Researcher: The target is the Thoeris protein ThsB TIR-like domain-containing protein from an unclassified Rhodococcus: MTKTRVFVSFDYDYDLDLKNFLIGQSKNAGSPFEISDWSIKTASPGWKEEARRRIRASDVVAVICGTNTNTASGVAYELSLAQQEGINYFLLWGRSGQTCRKPSSAKTTDQIYRWTWDNLKALIGGSR

The starting design is a nanobody: EVQLVESGGGLVQAGGSLRLSCVASGIDISKHVMAWYRQPPGNERDWVATIRDDLTGYADSVKGRFTVSRDNAKNTLYLQMNSLEPEDTATYYCWDSNNRIWGQGTLVTVSS

Modelled complex:
């Protein structure tokens, strides 16, 4: 059975540690998903075209929402790509006890979900 | 004043065990994303393990040998290190992701 391929969109300036944790979590026994790719630093040449290629190769986009994600233009662009390409996505609450922000490209109806194993399994499977 | 203070480092022979502690003061870390990092001599700081709520994650190099845990009553993060190898020699740092604060570090030296 092939695992679901997840692209992780995250704020490189503030949330790199959360991306690393999600990768580590995905390798736990019984995980139904794998992290196939993640956000590209926006300072890299050609990052938009590479982001498109990575997102098109994924089954779902997981957006890590931190305290500055509303100003992370790279995350906003990656989420808008998922929307344009019809790739499913979900937003994760990055840290308890903080106000976590949606990317500027999120819909007003997009919900930020608690980061729990049960939620991750459901969200990867398409539940909302 | 917010502080993270690591302890429990020292010299240990290969195959041995150590338990590191990170005591937090000035903040309650019970709901935070907490991590251990290590910096081998002459190298960059590498991620080791993270705990949030009941979820844990480990770097490939330590998986199965190291266990991160915490005692919320003591406001303390732990790293149990078993089957230590010389390559585990490093200064180990506690990290609070919520506050973006590092501890001062505790040196672990594993001799062959």
């Amino acid at each position: 059975m092939t695992k679901t391929r997840v692209f992780v969109s995250f704020d490189y300036d503030y949330d790199l540690d959360l991306k690393n944790f999600l990768i580590g979590q995905s390798k736990n026994a019984g995980s139904p998903f794998e992290i196939s790719d993640w956000s590209i630093k926006t300072a890299s040449p050609g990052w938009k075209e590479e982001a498109r290629r990575r997102i098109r190769a994924s089954d779902v986009v997981a957006v890590i929402c931190g305290t500055n994600t509303n100003t992370a233009s790279g995350v906003a662009y990656e989420l808008s790509l998922a929307q344009q390409e019809g790739i499913n996505y979900f937003l994760l609450w990055g840290r308890s006890g903080q106000t976590c922000r949606k990317p500027s490209s999120a819909k007003t109806t997009d919900q930020i979900y608690r980061w729990t194993w049960d939620n991750l399994k459901a969200l990867i499977g398409g539940s909302r | 004043e917010v502080q993270l203070v690591e302890s429990g480092g020292g010299l240990v022979q290969a195959g041995g065990s150590l338990r590191l502690s990170c005591v937090a003061s000035g903040i309650d870390i019970s709901k935070h994303v907490m991590a251990w990092y290590r910096q081998p001599p002459g190298n960059e700081r590498d991620w080791v393990a993270t705990i949030r709520d009941d979820l844990t994650g480990y770097a490939d190099s330590v998986k199965g040998r190291f266990t991160v845990s915490r005692d919320n009553a003591k406001n303390t993060l732990y790293l149990q290190m078993n089957s230590l190898e010389p390559e585990d020699t490093a200064t180990y740092y506690c990290w609070d992701s919520n506050n973006r604060i590092w501890g001062q570090g505790t040196l672990v030296t594993v001799s062959s």

How does it sit?

Modeller: All structures and outcomes here are computed, so they are plausible but untested. Numbering is sequential along each chain, not by an antibody scheme. The binder's W47, T50, R52 and L55 surround F21 on a target helix, and its V33 meets target L18. In CDR3, S97 hydrogen-bonds to target D17 and R95, while framework D60 forms a salt bridge with target K27.

Researcher: What does the first round, K31->D/T56->L, do?

Modeller: Computed binding goes down sharply, and the model cannot place the binder reliably. Binder K31 only grazes target S96, while T56 has a backbone hydrogen bond to target N28. The two changes cannot be judged separately here.

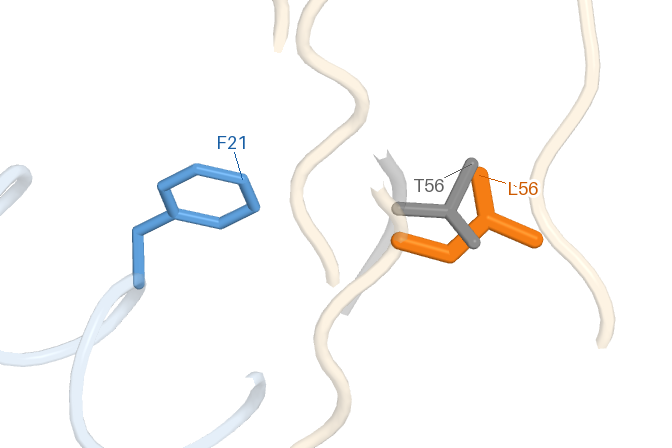
T56->L beside target F21, with the old side chain gray, the new one orange and target residues blue. Throughout, dashed lines are the polar contacts of just the one model drawn; only those that persist from model to model count as bonds in the text.

Researcher: And G57->S/N98->G?

Modeller: The pair is strongly disfavored by the calculation, again without a dependable pose. Binder G57 skims target F21 and G24, and N98 lies against target R95 and bonds to the S96 backbone. Serine adds bulk and glycine removes a side chain, so either could be responsible.

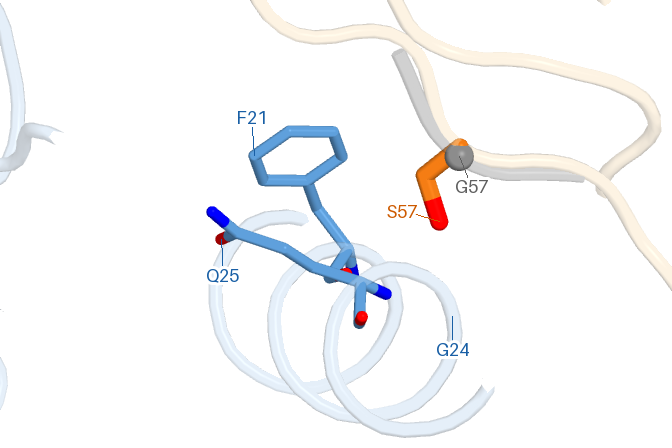
G57->S laid onto the earlier pose, with target F21, G24 and Q25.

Researcher: What about K31->D alone?

Modeller: It is far inferior by the score. Aspartate grazes target S96 just as lysine does, while binder N98 loses its packing against target R95. The local contacts don't explain so large a drop.

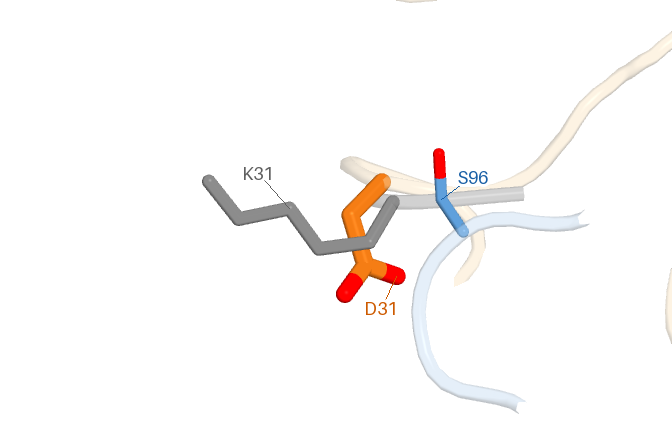
K31->D beside target S96.

Researcher: And K31->D/R52->Q?

Modeller: The predicted effect is positive, and this becomes the incumbent. Binder R52 touches target F21 and W115 and bonds to the backbone of W93 and G94. The shorter, neutral glutamine keeps F21 and G94, gives up the others and hydrogen-bonds to S96. Binder D53 also bonds to target S96, and D31 settles against target G97, though T56 loses its bond to target N28. Only R52->Q separates this from the previous round, so glutamine probably suits this loop better, at least alongside D31.

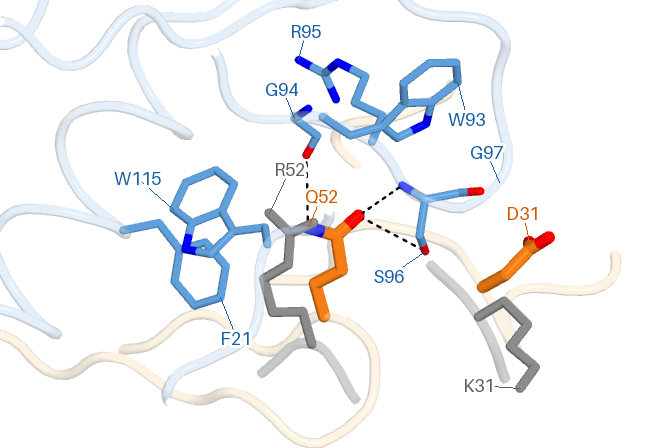
R52->Q and K31->D with target F21, W115 and the loop from W93 to G97.

Researcher: How does L55->F fare?

Modeller: Computed binding goes down steeply, and no trustworthy pose emerges. Binder L55 nestles among target F21, W115 and W117. Phenylalanine is also hydrophobic, but its rigid ring may not fit there.

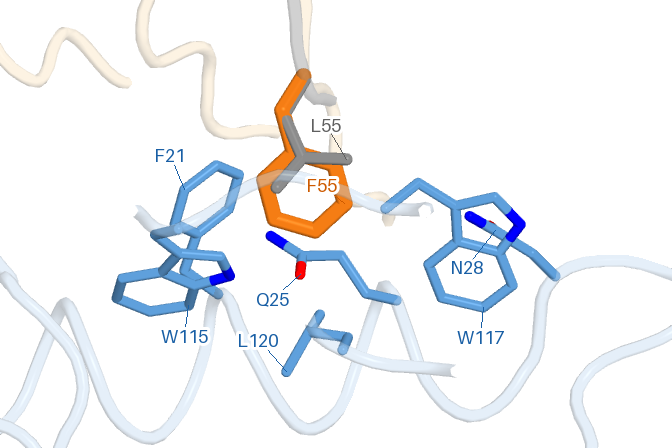
L55->F laid onto the earlier pose, with target residues including F21, W115 and W117.

Researcher: And L55->R?

Modeller: The calculation strongly disfavors that too. Arginine keeps target F21 and W115, reaches Q25 and T116 and bonds to the W115 backbone, but loses W117. Both replacements suggest that this aromatic patch prefers a compact, nonpolar side chain.

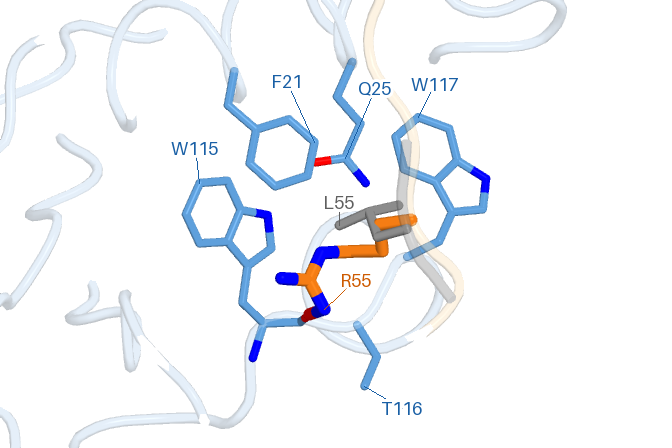
L55->R with target F21, Q25, W115, T116 and W117.

Researcher: What happens with R100->Y?

Modeller: It is much inferior to the incumbent by the score. Tyrosine retains arginine's hydrogen bond to the target Y14 backbone and adds packing against that residue. However, binder Q52 and D53 both lose their bonds to target S96, so the local gain may come at that loop's expense.

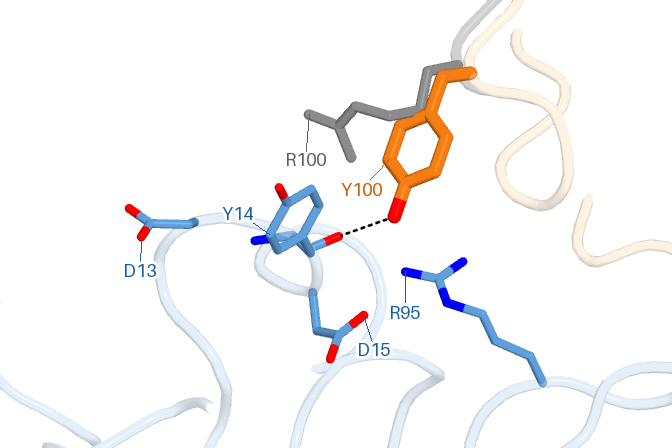
R100->Y with target D13, Y14, D15 and R95.

Researcher: And T56->L on the incumbent?

Modeller: Computed binding goes up, and the change is kept. Threonine brushes target F21 and Q25, and leucine also brushes N28, while binder D31 gains a backbone bond to target S96. Such light contacts hardly explain the gain. This design differs from the first round's only by R52->Q, showing how much context matters.

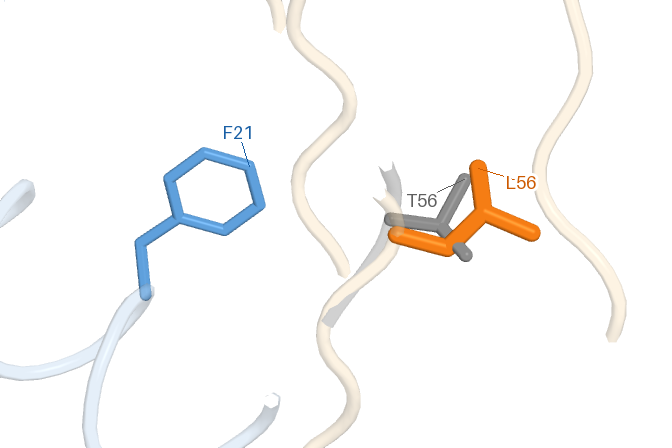
T56->L beside target F21.

Researcher: What comes of T50->L/G57->A?

Modeller: The pair is superior by the score and gives a new incumbent. Binder L50 extends threonine's contact with target F21 to N20, and A57 rests against target F21 and G24, which glycine only skims. Binder W47 leaves F21, while W95 and N98 gain hydrogen bonds to target D17 and R95, respectively. The added nonpolar bulk plausibly fills space along the helix, though neither change can take sole credit.

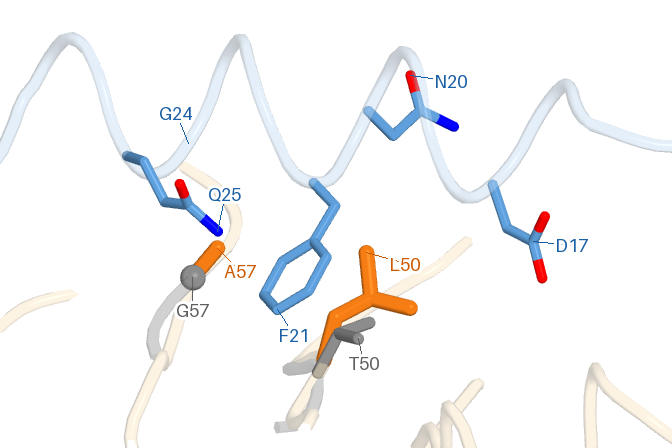
T50->L and G57->A with target D17, N20, F21, G24 and Q25.

Researcher: And D31->Y/A57->S?

Modeller: The predicted effect is neutral, so the incumbent stays. Tyrosine gives up aspartate's backbone bond to target S96 and its close contact with G97. Serine keeps alanine's packing and bonds to the backbone of target F21 and Q25. The changes may offset each other, or both may matter little.

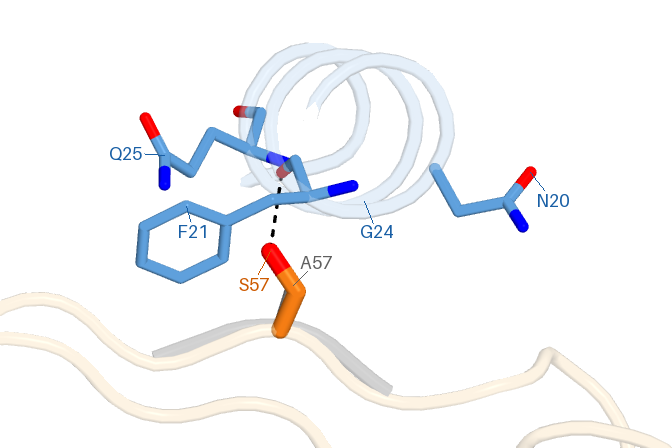
A57->S with target N20, F21, G24 and Q25.

Researcher: What does S97->Q do?

Modeller: It is heavily disfavored by the calculation, leaving the pose uncertain. Binder S97 bridges target D17 and R95 with hydrogen bonds. Glutamine can form such bonds too, but is probably too long for that gap.

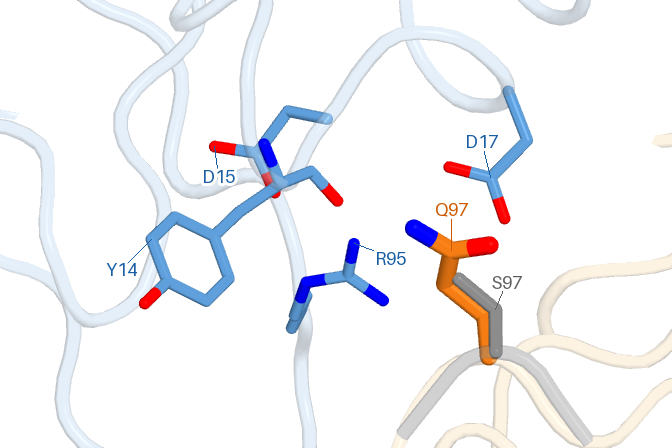
S97->Q laid onto the earlier pose, with target Y14, D15, D17 and R95.

Researcher: And L50->S?

Modeller: Computed binding goes down. Serine still touches target F21, but both it and binder W47 lose target N20, and binder W95 no longer bonds to target D17. That suggests leucine's bulk helps seat the binder on the helix.

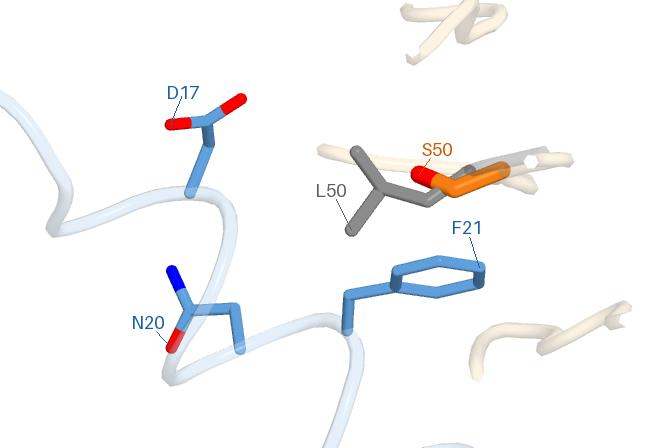
L50->S with target D17, N20 and F21.

Researcher: How about L50->R/W95->R?

Modeller: The predicted effect is strongly negative, with no reliable placement. The pair replaces the leucine against target N20 and F21 and the tryptophan bonded to target D17. Arginine could in principle pair with D17, but two long, charged side chains may crowd this face.

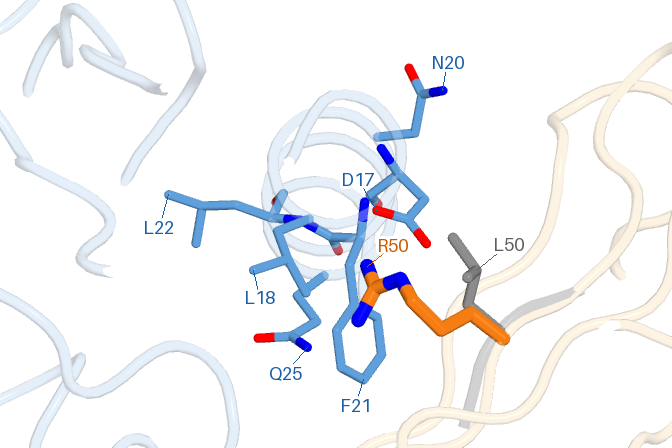
L50->R laid onto the earlier pose, with target residues including D17, N20 and F21.

Researcher: And N98->I?

Modeller: It is about level by the score and is not kept. Isoleucine still contacts target Q98 but cannot make asparagine's bond to target R95. Binder W95 and S97 also lose their bonds to target D17, and V33 leaves target L18. The contacts don't explain why this costs so little.

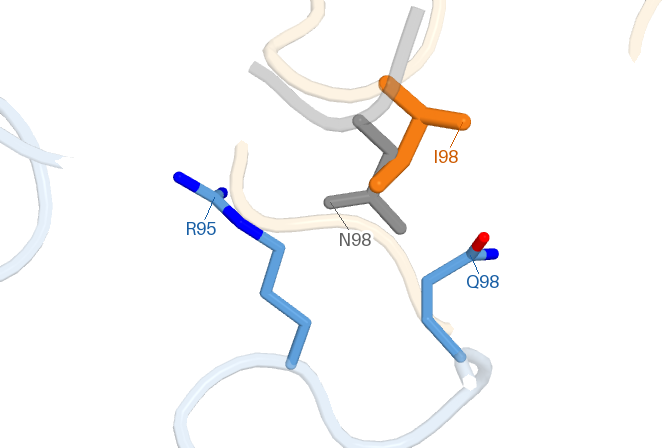
N98->I with target R95 and Q98.

Researcher: What about D31->L?

Modeller: Computed binding is essentially unchanged, and D31 stays. Leucine keeps both the bond to target S96 and the packing against G97. That bond uses the binder's backbone, which may be why the charge is dispensable.

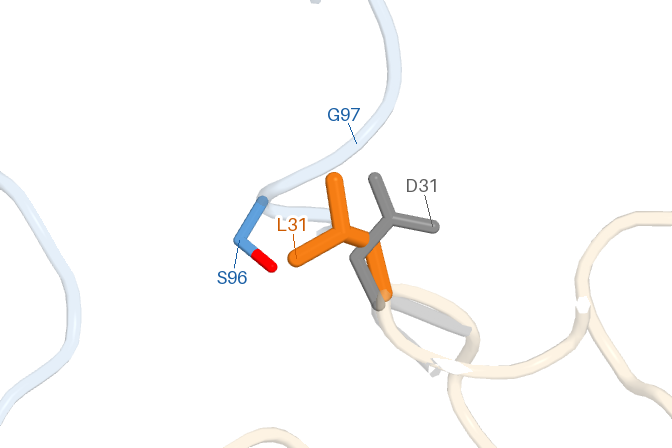
D31->L with target S96 and G97.

Researcher: And S97->H/R100->P?

Modeller: The pair is far inferior by the score, and its pose is unresolved. Histidine puts a ring where serine fits between target D17 and R95. Proline restricts the binder's backbone where arginine bonds to target Y14. Either could upset CDR3.

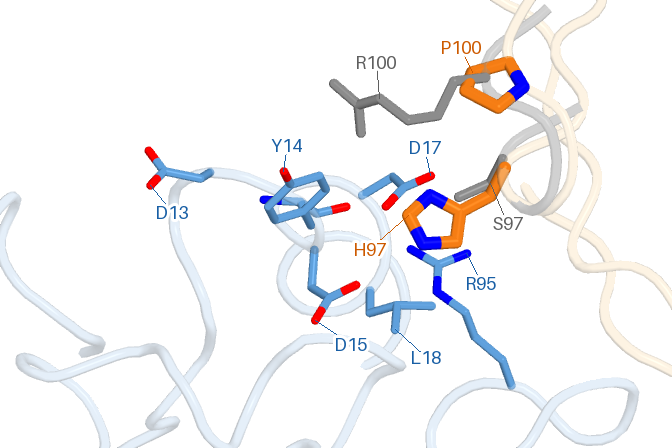
S97->H and R100->P laid onto the earlier pose, with target residues including Y14, D17 and R95.

Researcher: Which design is best overall?

Modeller: The incumbent, carrying K31->D/T50->L/R52->Q/T56->L/G57->A, is far superior to the start by the score, and its interface is predicted with confidence: EVQLVESGGGLVQAGGSLRLSCVASGIDISDHVMAWYRQPPGNERDWVALIQDDLLAYADSVKGRFTVSRDNAKNTLYLQMNSLEPEDTATYYCWDSNNRIWGQGTLVTVSS

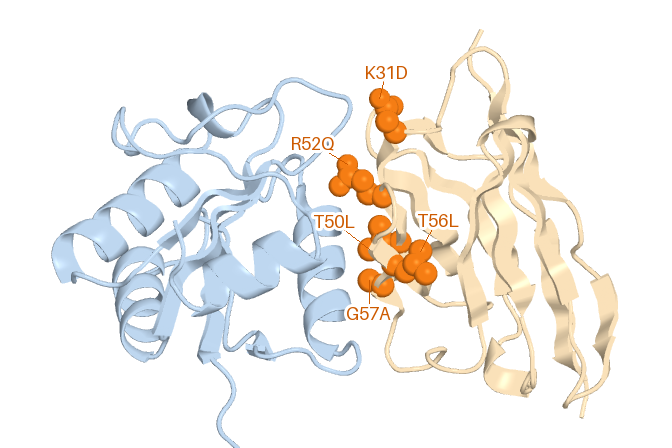
The final complex, with the target pale blue, the binder pale orange and the changed side chains as orange spheres.

Researcher: What does this target want from a binder?

Modeller: The predictions favor compact, nonpolar side chains around target F21: leucine at binder positions 50 and 55, a small residue at 57 and, in this context, leucine at 56. The target's G94 to S96 loop suits neutral glutamine at binder 52, supported by D53. Binder S97 between target D17 and R95, R100 at target Y14 and D60 opposite target K27 complete the modelled interface, though D60 is never varied. Binder positions 31 and 98 look more tolerant in the final design. The calculation argues against phenylalanine or arginine at 55, serine at 50, larger residues at 97, tyrosine at 100 and arginines at 50 and 95 together.